Interviewer: The target is a PEGA domain-containing protein from Rhodocyclales: MLSLAGAPGSAAHAAPSRAFPEDARKTTMTFASAGTVLVDDEPASLSPGAQIRNTYNRIVLPSHIRGEYKVRVKFDKHGQIHRVWILTPEEAAIPDPKR

The starting antibody Fv is: VH: QVQLVQSGAEVKKPGASVKVSCKASGYDITLLGIHWVRQAPGQGLEWMGYIFSLYKTTKYNEKFKGKATMTSDTSASTAYMELSSLRSDDTAVYYCARRNLQYYFALAYWGQGTTVTVSS VL: DIVMTQSPSTLSASVGDRVTITCKASQSIKNPLAWYQQKPGKAPKLLISDISLRASGVPSRFSGSGSGTEFTLTISSLQPDDFATYFCQQYDKGLYTFGQGTKLEIK

Predicted structure:
Amino acid sequence: MLSLAGAPGSAAHAAPSRAFPEDARKTTMTFASAGTVLVDDEPASLSPGAQIRNTYNRIVLPSHIRGEYKVRVKFDKHGQIHRVWILTPEEAAIPDPKR
Amino acid sequence: QVQLVQSGAEVKKPGASVKVSCKASGYDITLLGIHWVRQAPGQGLEWMGYIFSLYKTTKYNEKFKGKATMTSDTSASTAYMELSSLRSDDTAVYYCARRNLQYYFALAYWGQGTTVTVSS
Amino acid sequence: DIVMTQSPSTLSASVGDRVTITCKASQSIKNPLAWYQQKPGKAPKLLISDISLRASGVPSRFSGSGSGTEFTLTISSLQPDDFATYFCQQYDKGLYTFGQGTKLEIK
């Protein structure tokens, strides 16, 4: 659990710090109607059983999301979208792990 | 296993047309676009475009607009690329390919290629 | 459009050699560069994406590096299976562009 320094009552108001899989790649994803997304400017669909988690780490339906977001994405072994985390600004600033 | 299997070789006369098929298996063809790449004899690779079969959305390299038409039959898990008004310089191997999104813009899965020969 | 120029066009080498193939872009590229291997009569095979990320199953003797306009593929100890043609590839603004290829031949 990470805590922010500051006055009482100024502790983090965002979701608790969460860990991402080492292979979850940071990218930009645009959520369009009907569950279609753009990943790296190309259209794609979420694989069956894909999950999207919001900044509070709660699962959300693709149909309830619109617009462009910084995300971390885990792909399945066939390169299809499997897990998506919508990032807070603080999370988005963290670079991908070095190789 | 993701596989892309293409139709067989074609020999055509100038002015004819040809339609190459690419059957996808091991995944749902509506999840990602099918790209088409050509390779003339002894030459490099040229990207032609892609089709995203869920909505039949296409993107073409400007060089091939009017020459190539990309379509799909989702129920048959098959993408097609048709070349019209064939000329001798359309002689090439034509590949279908698909991205693996973890490898960015790289094409990770390839069909075996379809040789199209245009001769008088 | 960005032009990708490879050098050399043909490279002769022996098993065990260290070889380097260069891909030069006509202007600085912002998106990850990829490398492919192609043997006669076969489809290209992805070797490396994101400049240096090896695809699954690619031997560690293959490595990539570079930035801006100049990128290299290195084979640290050439094996008989490595004699092939190699292509680089980039993406910019909806267009995928390949280098013209480098043929690696047995000496």
């Amino acid at each position: 659990m990470l805590s922010l320094a500051g006055a009482p009552g100024s502790a983090a108001h965002a979701a608790p710090s969460r860990a991402f899989p080492e292979d979850a790649r940071k990218t930009t994803m645009t959520f369009a109607s009907a569950g279609t997304v753009l990943v790296d400017d190309e259209p794609a669909s979420l694989s069956p059983g894909a999950q999207i988690r919001n900044t509070y780490n709660r699962i959300v339906l693709p149909s309830h999301i619109r617009g462009e977001y910084k995300v971390r994405v885990k792909f399945d072994k066939h390169g299809q979208i499997h897990r998506v985390w919508i990032l807070t600004p603080e999370e988005a600033a963290i670079p991908d792990p070095k190789r | 296993q993701v596989q892309l299997v293409q139709s067989g070789a074609e020999v055509k006369k100038p002015g004819a047309s040809v339609k190459v098929s690419c059957k996808a298996s091991g995944y749902d063809i509506t999840l990602l676009g099918i790209h088409w790449v050509r390779q003339a004899p002894g030459q490099g690779l040229e990207w032609m475009g892609y089709i995203f079969s869920l909505y039949k959305t296409t993107k073409y390299n400007e060089k091939f607009k009017g020459k190539a038409t990309m379509t799909s039959d989702t129920s048959a898990s098959t993408a097609y690329m048709e070349l019209s008004s064939l000329r001798s310089d359309d002689t090439a191997v034509y590949y279908c390919a698909r991205r693996n999104l973890q490898y960015y813009f790289a094409l990770a899965y390839w069909g075996q290629g379809t040789t199209v020969t245009v001769s008088s | 459009d960005i032009v990708m120029t490879q050098s050399p066009s043909t490279l002769s080498a022996s098993v065990g050699d260290r070889v380097t193939i260069t891909c030069k872009a006509s202007q600085s590229i912002k998106n990850p560069l990829a490398w492919y291997q192609q043997k006669p009569g076969k489809a290209p095979k992805l070797l490396i994406s994101d400049i240096s990320l090896r695809a699954s199953g690619v031997p560690s003797r293959f490595s990539g590096s570079g930035s801006g306009t100049e990128f290299t593929l290195t084979i640290s100890s050439l094996q008989p299976d490595d004699f092939a043609t190699y292509f680089c590839q980039q993406y910019d603004k909806g267009l995928y562009t390949f280098g013209q290829g480098t043929k690696l031949e047995i000496k």

Where do they meet?

Designer: The site spans strands carrying target R25, T36 and F75, an acidic loop running from D40 to S45, and a turn at K77 and H78. Numbering is sequential along each chain. Every structure here is modeled, and every binding verdict is a prediction, not a measurement.

Interviewer: Each trial is compared with the best design so far, the baseline. What does heavy-chain Y103E+F105N do?

Designer: Y103 has no stable contact, while F105 rests against target D40. The pair is predicted to be very harmful. N105 still meets D40, but the pose shifts and hydrogen bonds to target S45 disappear. Lost aromatic bulk or added negative charge near an acidic loop could be responsible.

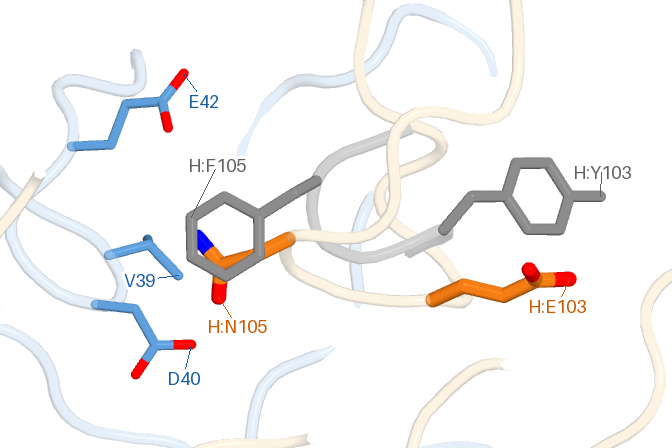
Heavy-chain Y103E+F105N with target V39, D40 and E42, showing old side chains in gray, new ones in orange and target residues in blue. Throughout, dashed lines are the polar contacts of just the one model drawn; the text follows the consensus of the predictions, so the two can differ.

Interviewer: And heavy-chain L31I + light-chain L53R?

Designer: L31 pairs backbones with target S45 and touches S47 and Q80; L53 lies against target R99. This variant underperforms in silico. I31 trades S47 for target H78, and R53 sits near target R99, where the like charges probably repel.

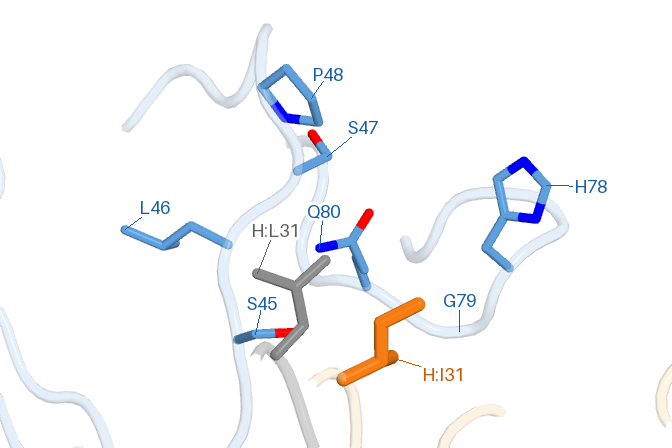
Heavy-chain L31I with target S45, S47, H78 and Q80.

Interviewer: What about heavy-chain L31I + light-chain I29V?

Designer: The same leucine beside target S45 changes, along with I29, which has no lasting contact. The result is expected to be a weaker binder. I31 keeps the backbone pairing but loses target S47, and heavy-chain T30 loses its bond to S45. Isoleucine may fit this loop poorly, though an indirect light-chain effect remains possible.

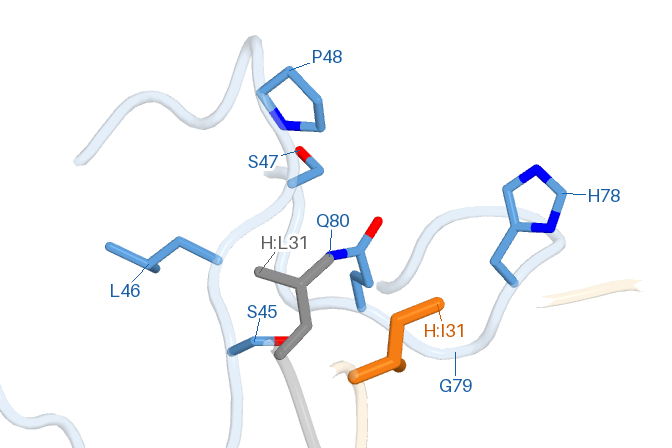
Heavy-chain L31I beside target S45, S47 and Q80.

Interviewer: How does heavy-chain L31S+Y50K fare?

Designer: L31 sits by target S45, and Y50 covers target E42 and P43. The trial underperforms badly in silico. No reliable pose emerges, so blaming the lost nonpolar surface is only a guess.

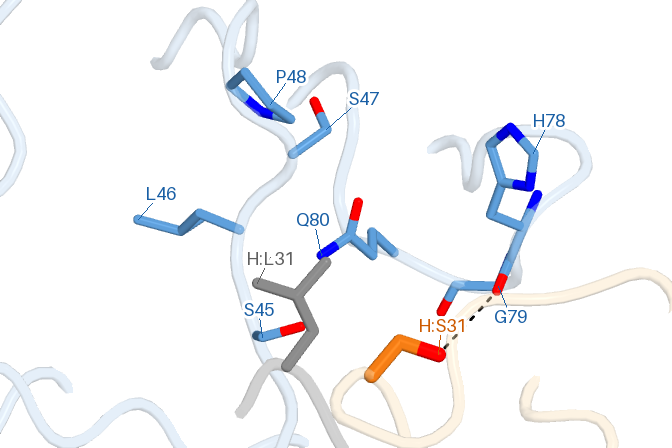
Heavy-chain L31S with target S45, S47 and Q80.

Interviewer: And heavy-chain G26Y + light-chain D50Q?

Designer: G26 grazes target H78, and D50 forms a salt bridge with target R99. This design is expected to be a much weaker binder. Its placement is uncertain, so contacts cannot explain why; losing either glycine's flexibility or the charge pair might matter.

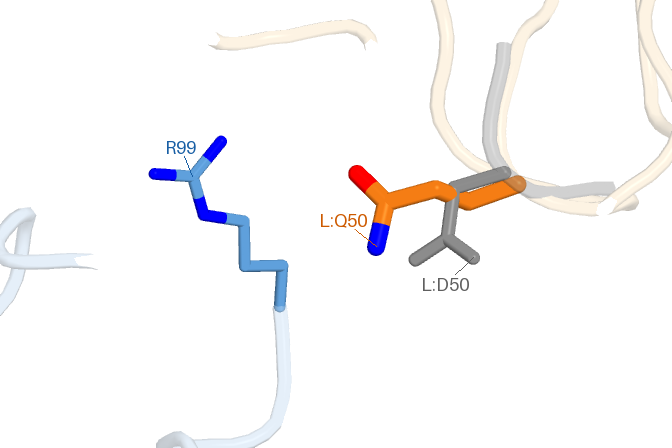
Light-chain D50Q with target R99.

Interviewer: What happens with heavy-chain L31N + light-chain D50E?

Designer: L31 contacts target S45, S47 and Q80, while D50 pairs with target R99. The combination is predicted to be harmful. N31 hydrogen-bonds to Q80, and E50 bridges target R25 and R99, but the backbone pairing with S45 goes. The new polar contacts apparently fail to cover the losses.

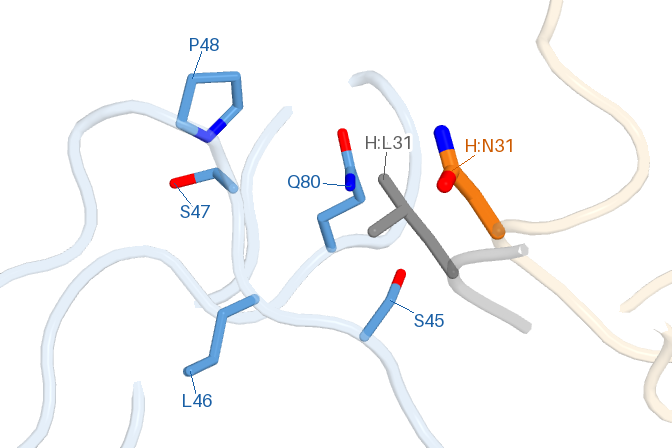
Heavy-chain L31N with target S45, S47 and Q80.

Interviewer: And heavy-chain Y50R + light-chain D50W?

Designer: The tyrosine lies over target E42 and P43, and the aspartate holds target R99. In silico, this underperforms by a wide margin. The antibody docks differently, with the tryptophan on P43 and the new arginine lacking a steady partner. Positive charge seems insufficient to replace the original fit.

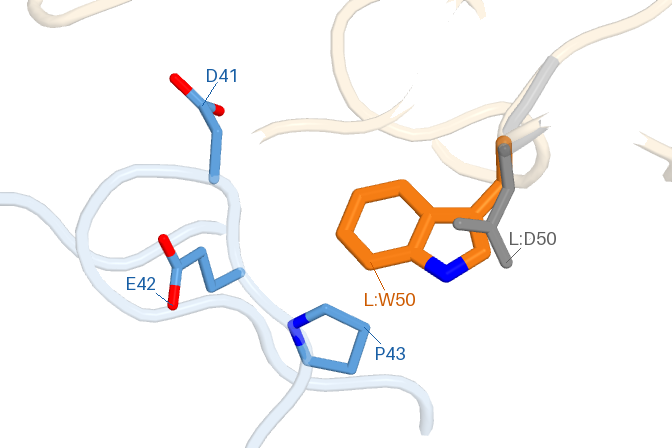
Light-chain D50W with target D41, E42 and P43, the old binder laid onto the new pose.

Interviewer: What about heavy-chain L54T+Y104M?

Designer: L54 brushes target T36 and S45, while Y104 leans on target R25. The variant is expected to be a weaker binder. T54 skims S45 and M104 still meets R25, but heavy-chain L101 loses its hydrogen bond to that arginine. A flat aromatic ring may position R25 better.

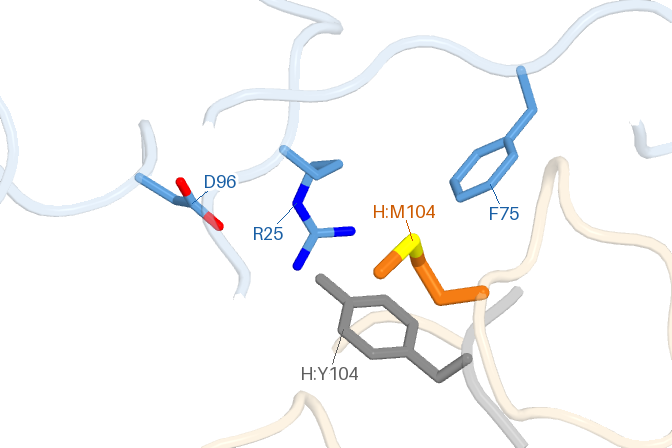
Heavy-chain Y104M with target R25, F75 and D96.

Interviewer: And heavy-chain Q102R + light-chain K93G?

Designer: Q102 touches target F75; K93 has no persistent contact. This pair outperforms the baseline in silico, and both substitutions carry forward. R102 keeps F75 and also reaches target K77. Since arginine and lysine are both positive, any benefit there probably comes from packing by the longer side chain. K93G could contribute indirectly.

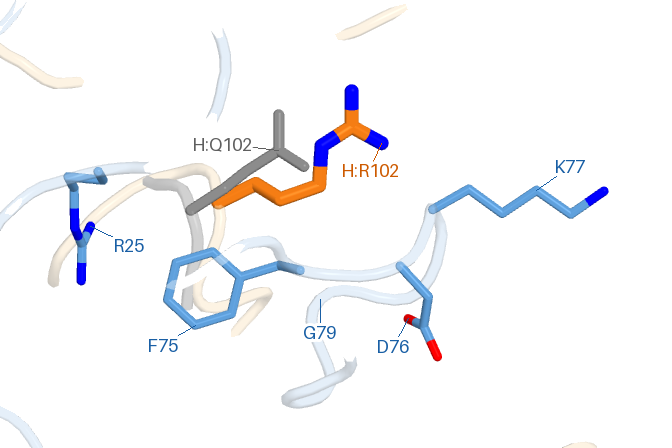
Heavy-chain Q102R with target F75, D76 and K77.

Interviewer: How does heavy-chain L32F+N100D compare?

Designer: L32 touches target A44, and N100 hydrogen-bonds to the backbone of target K77 and G79. The pair is predicted to be harmless, with about the same result, so the baseline stays. In a shifted pose, F32 meets target G79 and Q80, while D100 loses those bonds. Gains and losses may cancel.

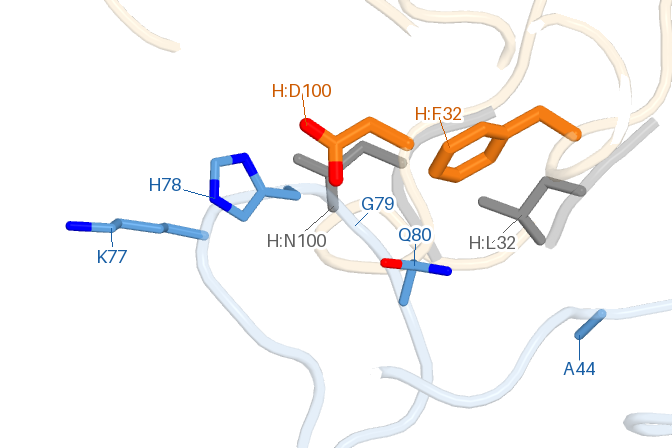
Heavy-chain L32F+N100D with target A44, K77, G79 and Q80.

Interviewer: What about heavy-chain Y109S + light-chain D50W?

Designer: Y109 lightly contacts target K77 and H78, and D50 bridges to target R99. A far weaker binder is expected. Neither replacement engages the target steadily, and light-chain L53 also lets go of R99. Releasing that arginine is a plausible cause.

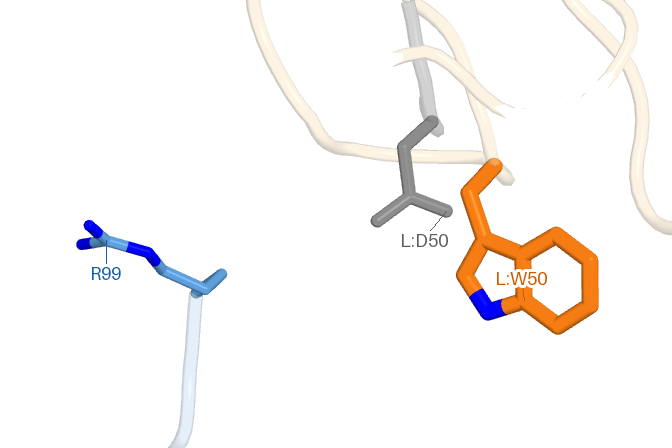
Light-chain D50W with target R99.

Interviewer: And heavy-chain L101D+F105R?

Designer: L101 nestles against target F75, G79 and I81, pairing backbones with G79; F105 touches target D40. Together the substitutions are predicted to be harmful. The pose shifts and R105 gains salt bridges to target D40 and E42, but D101 disengages. A carboxylate probably suits that hydrophobic patch poorly.

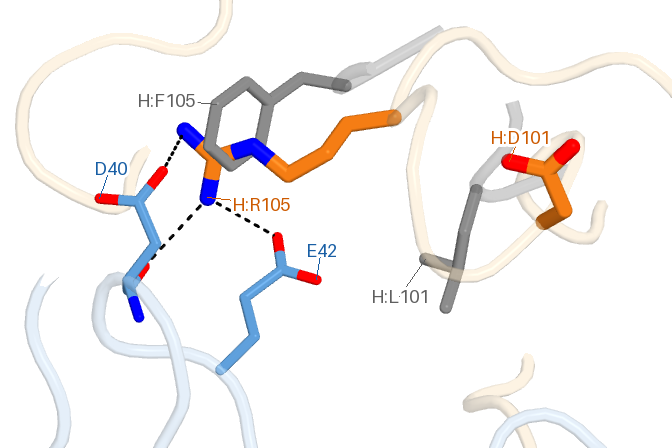
Heavy-chain L101D+F105R with target D40 and E42, the old binder laid onto the new pose.

Interviewer: What does heavy-chain L31V+L32N do?

Designer: L31 lies against target S45, S47 and Q80, and L32 against target A44. This trial outperforms in silico and becomes the baseline. The pose shifts: V31 touches target H78 and Q80, N32 hydrogen-bonds to the backbone of target H78 and G79, and heavy-chain Y55 gains a bond to target V37. Isoleucine at 31 makes similar contacts in a losing variant, which hints that N32 matters, but neither substitution appears alone.

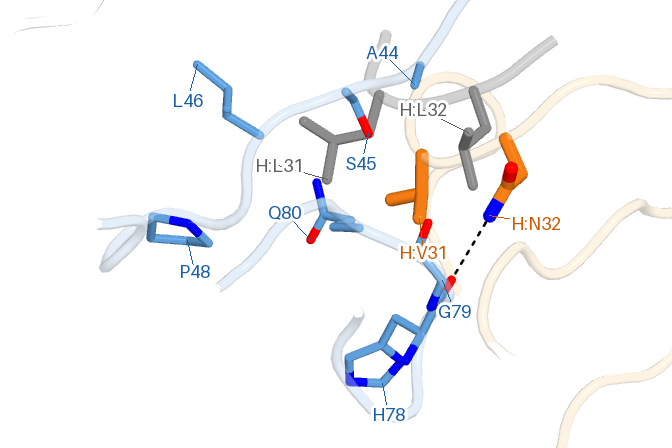
Heavy-chain L31V+L32N with target A44, S45, H78, G79 and Q80.

Interviewer: And heavy-chain R99E + light-chain Y96T?

Designer: Heavy-chain R99 now bonds to the backbone of target P43, while Y96 just reaches target E42. The pair is predicted to be severely harmful. There is no dependable pose to inspect, though glutamate plausibly repels the acidic loop.

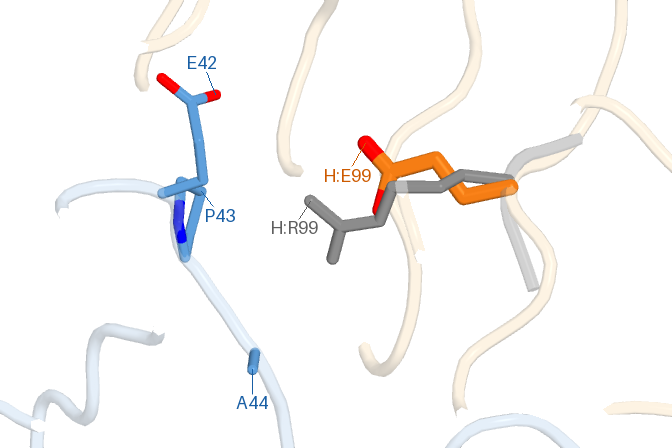
Heavy-chain R99E with target E42, P43 and A44, the variant laid onto the earlier design's pose.

Interviewer: How about heavy-chain Y55N+Y103E?

Designer: Y55 covers target T36, P43 and A44 and bonds to the backbone of V37 and A44; Y103 still lacks a steady partner. The variant underperforms heavily in silico. N55 offers only a hydrogen bond to T36, suggesting the ring is missed. However, Y103E appears in another large predicted loss and may share the blame.

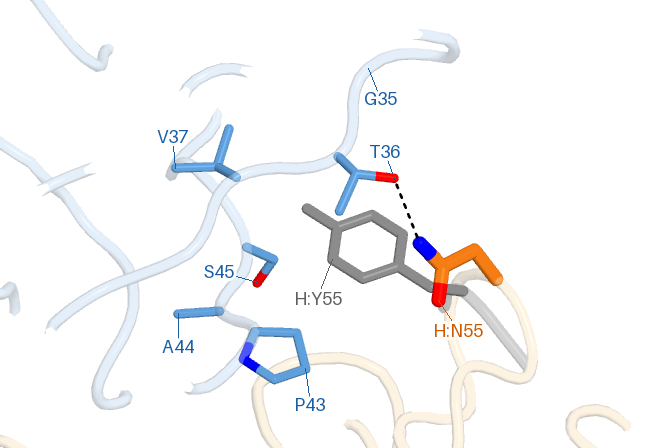
Heavy-chain Y55N with target T36, V37, P43 and A44.

Interviewer: Which design comes out best?

Designer: The one with heavy-chain L31V+L32N+Q102R and light-chain K93G, expected to be a much stronger binder than the start, with a confidently modeled interface: VH: QVQLVQSGAEVKKPGASVKVSCKASGYDITVNGIHWVRQAPGQGLEWMGYIFSLYKTTKYNEKFKGKATMTSDTSASTAYMELSSLRSDDTAVYYCARRNLRYYFALAYWGQGTTVTVSS VL: DIVMTQSPSTLSASVGDRVTITCKASQSIKNPLAWYQQKPGKAPKLLISDISLRASGVPSRFSGSGSGTEFTLTISSLQPDDFATYFCQQYDGGLYTFGQGTKLEIK

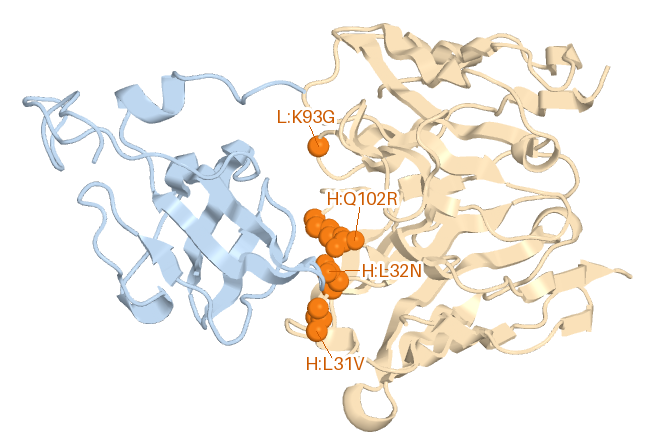
The whole final complex, with the target pale blue, the binder pale orange and side chains that differ from the start as orange spheres.

Interviewer: What does this target want from a binder?

Designer: The predictions favor aromatic cover along the target's D40 to S45 loop, from heavy-chain Y50, F52, Y55 and F105, with basic heavy-chain K59 and R99 nearby. At the target's K77 to G79 turn, they favor side chains that donate hydrogen bonds to the backbone, such as heavy-chain N32, R98 and N100, flanked by compact V31 and long R102. Target F75 suits hydrophobic heavy-chain L101, while target R25 takes aromatic heavy-chain Y104 and acidic light-chain D50.

They disfavor acids at heavy-chain 99, 101 and 103, stripping away the interface rings, replacing light-chain D50, and placing positive charge beside target R99. Because every trial pairs substitutions, each single-position preference remains an inference.